A nanobody interface with a PepSY domain-containing protein

The target was a PepSY domain-containing protein from Alphaproteobacteria, possibly a single domain of it. The site lay where a helical surface adjoined a set of β-strands.

Target sequence: MENDPMRPLALLLCCLALPVLADDNDHDRARRALQAGEILPLSEILERAETARPGRVIEVELDRDDGRWIYELEMVTDTGRLYEMELDAATGAILKIEAEEDDD

Starting nanobody (VHH): EVQLVESGGGLVQPGGSLTLSCAASGFSISNDEVAWYRQAPGKKRELVAGVTYDGNAKYMDSVKGRFTISRDNAKNSVYLQMNSLRAEDTAVYYCAAFHEIRPGKWPVYWGQGTLVTVSS

In silico complex, binder last:
């Protein structure tokens, strides 16, 4: 399991919120969710994203929002345009598609 | 420094076999899903097979029973055994590594590709 070098902050931050840091709650929760089948493997998420919009995923962010796991993908199209897509990690439902370059 | 390198492509007759390798350097694949994609000329890239960090494999329908994906974390590598090859399997094959079990923002790593040609 975890308890790892990625979170070696316990001693440096022991005078802060040690139980939270020692648990690394989001890391442990993400791993347990995948192992339990509560979130989809990334390849399935990417397939759904690429079916909805053509492009290649170049960056992935996995976040927890209000008790749900959300994949946020940065994608690049064949023409070089960038956009983001958010998907519910449990179901693969697309929540949001937003072009990065259209706002400016 | 960070690389995925595919190897094992080549020319093979229909019905033949090849083993593709995807070797990672500059990072560990131990916590990643690794997948094989392919792209035939004039077609869009498609997922062929993937394997989760803990060893669960899945396949596109047209390759089930013919292709097997496996991982060897000690060698930091993933393999695609391709049997009973057909002309329609001709493509450039790419591997990609995705961080799957760590929260936060991570790049997707892509290899450069290895060509598989199935021709009589």
């Amino acid at each position: 399991m975890e308890n790892d070098p990625m979170r070696p902050l316990a001693l440096l931050l022991c005078c802060l919120a040690l139980p939270v840091l020692a648990d690394d709650n989001d890391h442990d929760r993400a791993r347990r969710a995948l192992q339990a089948g509560e979130i989809l493997p990334l390849s399935e998420i990417l397939e759904r994203a690429e079916t909805a919009r053509p492009g290649r995923v170049i960056e992935v962010e996995l976040d927890r929002d209000d008790g749900r796991w959300i994949y946020e993908l940065e994608m690049v199209t064949d023409t070089g345009r960038l956009y983001e897509m958010e998907l519910d990690a449990a179901t693969g439902a697309i929540l949001k598609i937003e072009a990065e370059e259209d706002d400016d | 420094e960070v690389q995925l390198v595919e190897s094992g492509g080549g020319l093979v007759q229909p019905g033949g076999s090849l083993t593709l390798s995807c070797a990672a350097s500059g990072f560990s694949i131990s916590n990643d899903e690794v997948a094989w994609y392919r792209q035939a000329p004039g077609k869009k890239r498609e997922l062929v097979a993937g394997v989760t960090y803990d060893g669960n494999a899945k396949y596109m329908d047209s390759v089930k029973g013919r292709f097997t994906i496996s991982r060897d974390n000690a060698k930091n590598s993933v393999y695609l055994q391709m049997n009973s090859l057909r002309a329609e399997d001709t493509a450039v094959y790419y591997c990609a590594a995705f961080h799957e079990i760590r929260p936060g923002k991570w790049p997707v790593y892509w290899g450069q590709g290895t060509l598989v040609t199935v021709s009589s």

Residues were numbered sequentially along each chain, without an antibody numbering scheme. All structures and effects came from computational prediction of the interface, and none was measured.

In the starting model, Glu33 in the binder's CDR1 loop hydrogen-bonded to the backbone of target Leu42 and Ser43. In CDR3, Phe98 rested against target Leu42 and Leu46, while Gly104, Trp106 and Val108 paired backbone to backbone with target Leu62, Val60 and Ile58. Each trial made its swaps in the binder, starting from the best design so far.

The first trial combined Tyr53→Asp and Asp54→Phe in CDR2, and the design came out ahead in the prediction. Tyr53 had lain against target Arg31, Leu34 and Gln35, hydrogen-bonding to the glutamine, which Asp54 only grazed. Afterwards Asp53 formed a salt bridge with Arg31, and Phe54 covered Leu34 and Gln35. The pair plausibly matched this helix by offering an acid to its positive charge and a ring to its nonpolar surface, although neither swap could be credited alone. Both were carried forward.

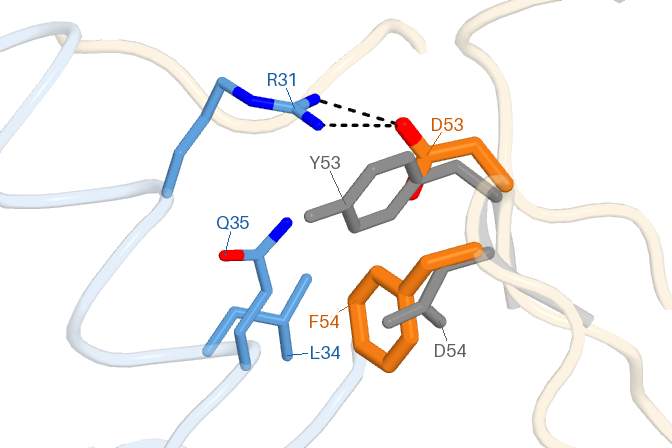
Tyr53→Asp and Asp54→Phe beside target Arg31, Leu34 and Gln35, with old side chains in gray, new ones in orange and target residues in blue. Only one of the repeated predictions is pictured each time, with dashes for its possible hydrogen bonds; the text follows the consensus of the predictions, so the two can differ.

With Asp53→Asn, in the second trial, the modelled interface deteriorated. The salt bridge to target Arg31 disappeared, and asparagine found no lasting contact in its place. Since the two side chains are nearly the same shape, the negative charge was probably what mattered. Asp53 stayed.

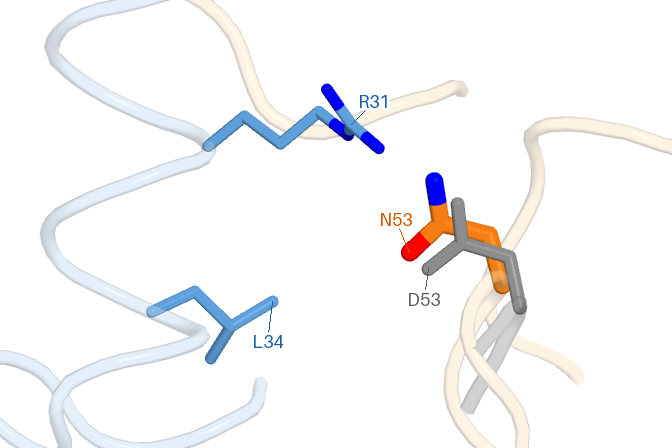
Asp53→Asn with target Arg31 and Leu34.

The third trial, Asn56→Ser in CDR2, left computed binding essentially unchanged. Neither of these small polar residues engaged the target consistently, and the swap was not kept.

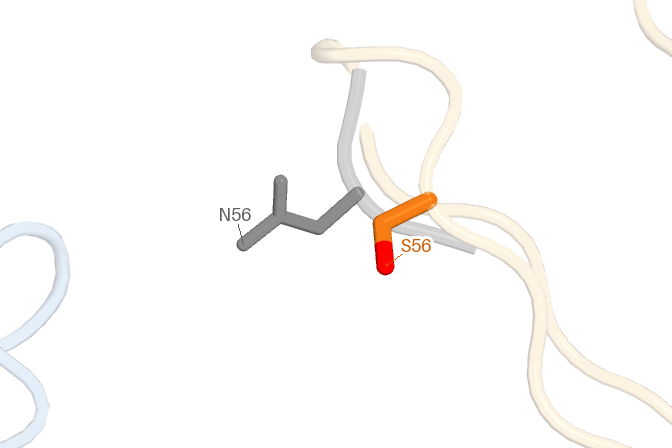
Asn56→Ser, with no target residue near enough to draw.

Phe98→Ala, in the fourth trial, brought a large predicted loss. The ring had sat against target Leu42, Ser43 and Leu46, a largely nonpolar patch of helix. The variant could not be placed reliably on the target, so its contacts were unknown, but a methyl group would be expected to leave much of that patch uncovered. Phe98 was retained.

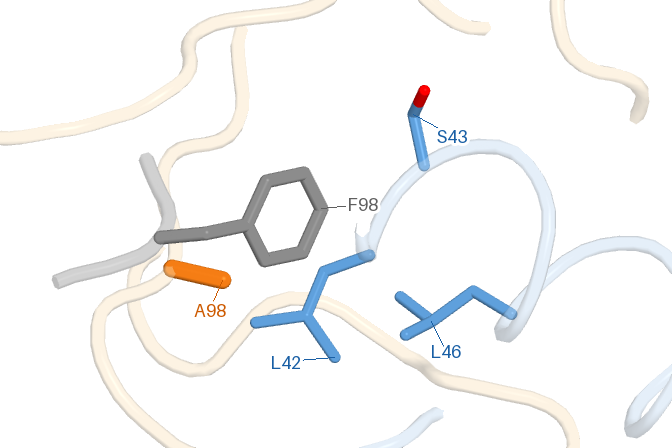
Phe98→Ala, with the variant overlaid on the earlier design's pose, beside target Leu42, Ser43 and Leu46.

In the fifth trial, Ile101→Met in CDR3 gave a design predicted to bind more weakly. Isoleucine had nestled among target Arg31, Leu34, Ile39, Leu62 and Tyr71. Methionine kept only Leu34 from that group and made a backbone hydrogen bond to target His27, while binder Glu100 lost its own bond to that histidine. The branched side chain may have fitted this recess better than a longer, flexible one, and it was left in place.

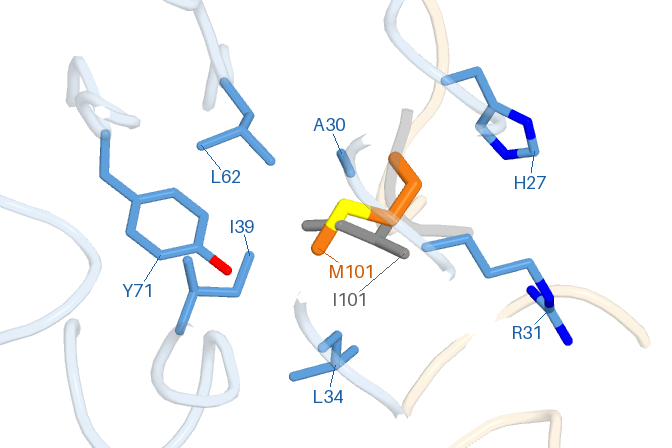
Ile101→Met among target residues including His27, Arg31, Leu34, Ile39, Leu62 and Tyr71.

The sixth trial made the neighbouring swap Glu100→Met, and computed binding went up sharply. Glutamate had hydrogen-bonded to target His27 and formed a salt bridge with Arg31, whereas methionine merely brushed Arg31. Elsewhere, binder Glu33 gained contact with target Leu42, and framework Tyr37 and Trp110 with target Leu46, while binder Ile101 drew away from target Leu34, Leu62 and Tyr71. The local contacts did not explain the gain, which may have reflected a closer fit around the Leu42 helix. Met100 was carried forward.

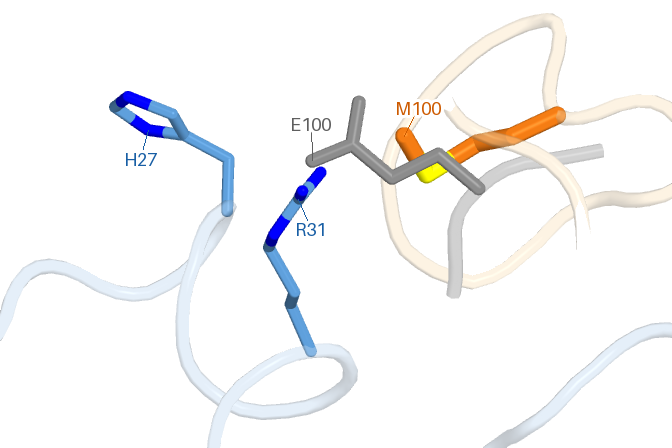
Glu100→Met with target His27 and Arg31.

Pro103→His, the CDR3 swap of the seventh trial, came out behind in the prediction. Proline had leaned on target His27, but histidine only skimmed Asp26. Although contacts appeared elsewhere, binder Gly104 lost its backbone hydrogen bond with target Leu62. Proline restricts the backbone and may have held the loop in a shape suited to that pairing. It was kept.

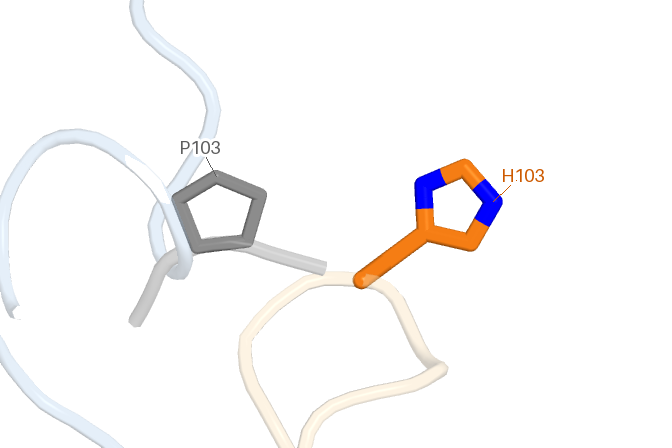
Pro103→His, with the old binder overlaid on the new pose and no target residue near enough to draw.

The eighth trial introduced Gly104→Leu, and the modelled interface improved. Glycine had offered only its backbone hydrogen bond with target Leu62. Leucine preserved that bond and added contacts with target Asp26, His27, Ala30 and Leu62, apparently filling space between helix and strand. In the binder's framework, Lys44 gained a hydrogen bond to the backbone of target Thr51, while Trp110 lost touch with target Arg56 and Val57. Leu104 joined the best design so far.

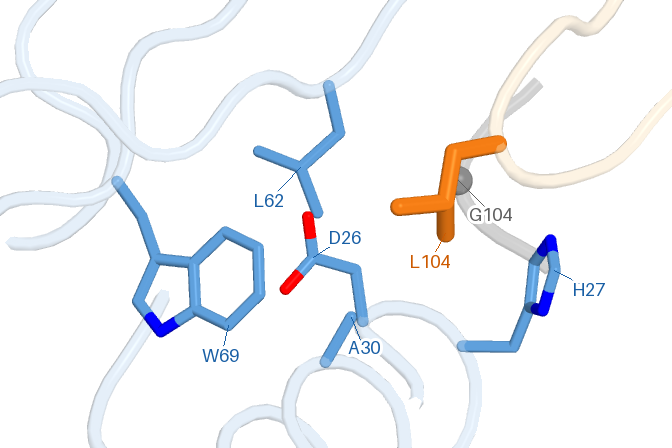
Gly104→Leu with target Asp26, His27, Ala30, Leu62 and Trp69.

Leu104→Tyr and Trp106→Pro were made together in the ninth trial, and computed binding went down steeply. Trp106 had lain against target Leu42, Val60, Glu61 and Leu62, and both old residues had paired with the strand backbone. Neither replacement held a stable contact, the binder shifted, and its Glu33 and Tyr37 lost hydrogen bonds to target Leu42 and Ser43, respectively. Proline lacks the backbone NH used in strand pairing, and tyrosine may have been too bulky, but their effects could not be separated. Both were discarded.

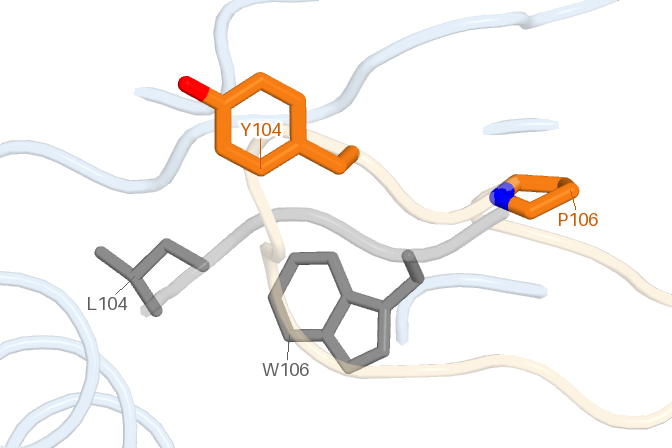
Leu104→Tyr and Trp106→Pro, with the old binder overlaid on the new pose and no target residue within drawing range.

In the tenth trial, Ala57→Lys in CDR2 made no appreciable difference to the prediction. Neither residue had a steady partner on the target. Binder Trp110 regained its contacts with target Arg56 and Val57 without evident benefit, and Ala57 remained.

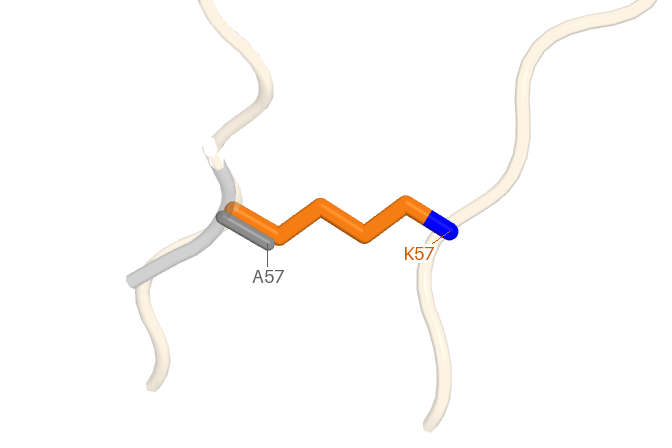
Ala57→Lys, with no target residue close enough to show.

The eleventh trial repeated Asn56→Ser, now alongside Met100 and Leu104, and the prediction again stayed level. The position still made no consistent contact with either side chain, so Asn56 was left as it was.

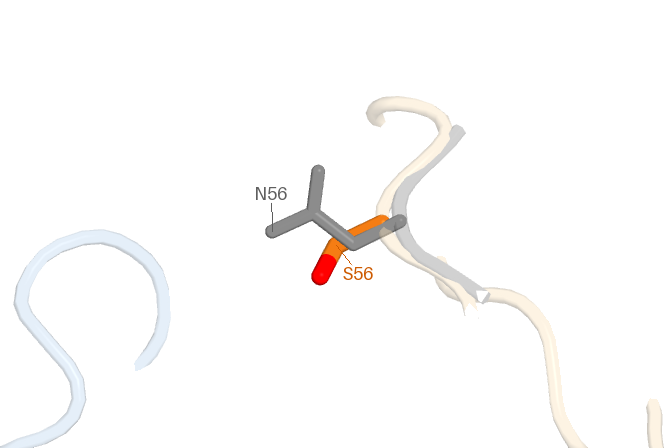
Asn56→Ser, with no target residue within drawing range.

After Arg102→Ala, in the twelfth trial, the design was predicted to bind about as tightly as before. Arginine had touched target His27 in the starting model but by now had no regular contact, and alanine made none. Even within CDR3, this long charged side chain seemed dispensable. The swap was not adopted.

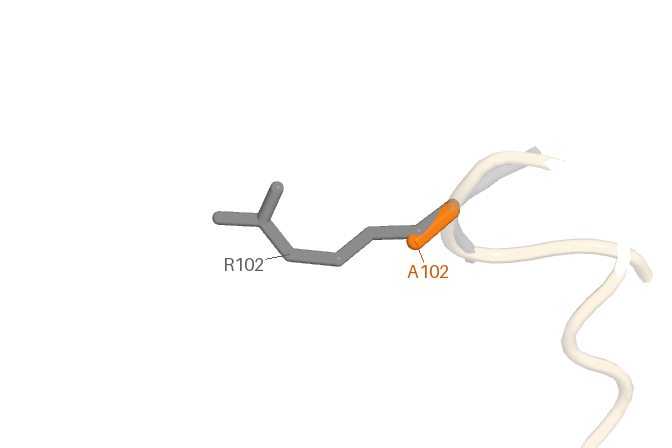
Arg102→Ala, with no target residue near enough to draw.

The thirteenth trial paired Lys58→Arg in CDR2 with Met100→Glu, and the modelled interface neither improved nor deteriorated noticeably. Arginine kept lysine's salt bridge with target Glu44 and also rested against that residue. Methionine had by then no steady contact, and glutamate recovered the hydrogen bond to target His27, though not the salt bridge with Arg31. Either the swaps offset each other or methionine's earlier advantage had faded. Neither was kept.

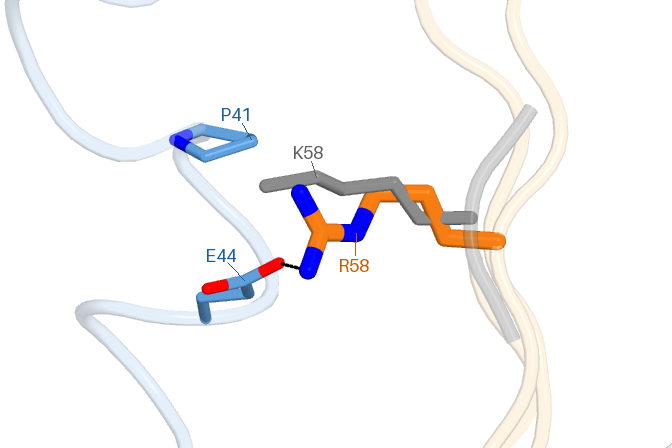
Lys58→Arg with target Pro41 and Glu44.

Val108→Tyr, in the fourteenth trial, came out far behind in the prediction. Valine had fitted against target Leu46, Val57 and Ile58 while pairing with the backbone of Ile58. No dependable pose emerged for the variant. A large ring probably could not fit between helix and strand where the compact, strand-favoring valine had sat, and Val108 was retained.

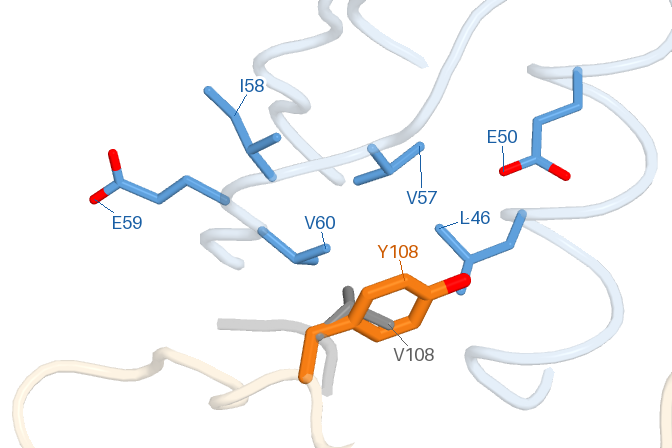
Val108→Tyr with target Leu46, Glu50, Val57, Ile58, Glu59 and Val60.

The fifteenth trial made Lys58→Arg alone, and computed binding held steady. Arginine again preserved the salt bridge with target Glu44 and lay against it, so either positive residue seemed to serve, and Lys58 stayed. This also suggested that restoring Glu100 had been nearly neutral, and thus that the value of Met100 depended on the surrounding loop, which had since acquired Leu104.

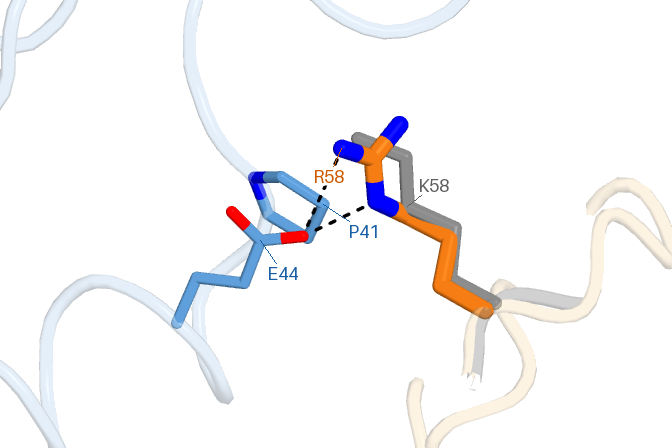
Lys58→Arg beside target Pro41 and Glu44.

In the sixteenth trial, Pro103→Tyr and Lys105→His in CDR3 produced a predicted loss. Proline no longer had a steady contact, whereas tyrosine reached target His27. Histidine stayed against target Glu59 but replaced lysine's salt bridge with a hydrogen bond. The loss of charge pairing, of proline's rigidity or of both could have been responsible. Neither swap was kept.

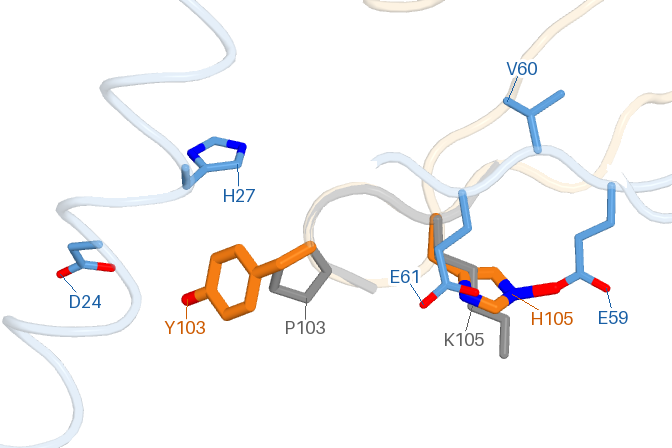
Pro103→Tyr and Lys105→His with target Asp24, His27, Glu59, Val60 and Glu61.

The best design overall carried Tyr53→Asp, Asp54→Phe, Glu100→Met and Gly104→Leu. It was predicted to bind far more tightly than the starting nanobody, and its interface was modelled with confidence.

Final sequence: EVQLVESGGGLVQPGGSLTLSCAASGFSISNDEVAWYRQAPGKKRELVAGVTDFGNAKYMDSVKGRFTISRDNAKNSVYLQMNSLRAEDTAVYYCAAFHMIRPLKWPVYWGQGTLVTVSS

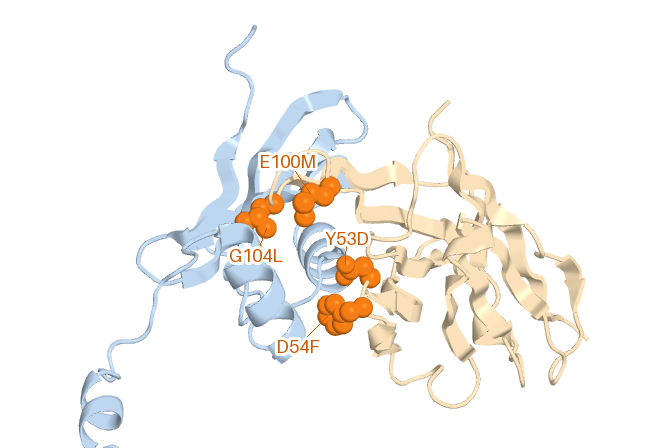
The whole final complex, with the target in pale blue, the binder in pale orange and side chains that differ from the start as orange spheres.

Taken together, the predictions favored a CDR3 whose backbone at positions 104, 106 and 108 paired with target Leu62, Val60 and Ile58, and whose nonpolar side chains matched the space available: leucine at 104, tryptophan at 106 and a compact valine at 108. They also favored a large ring at binder position 98 over target Leu42 and Leu46, isoleucine over methionine at 101, and proline at 103. Binder Glu33 and Tyr37 hydrogen-bonded to the Leu42 helix but were never varied.

Around this core, the favored binder placed an acid at 53 opposite target Arg31, a ring at 54 against target Leu34 and Gln35, and positive residues at 58 and 105 opposite target Glu44 and Glu59, although 54 and 105 were never changed alone. Methionine at 100 helped greatly in one setting but seemed unnecessary later, and the swaps at 56, 57 and 102 mattered little. The predictions argued against neutralizing Asp53 and, most strongly, against shrinking Phe98 to alanine, enlarging Val108 to tyrosine, or combining tyrosine at 104 with proline at 106 in the strand-pairing segment.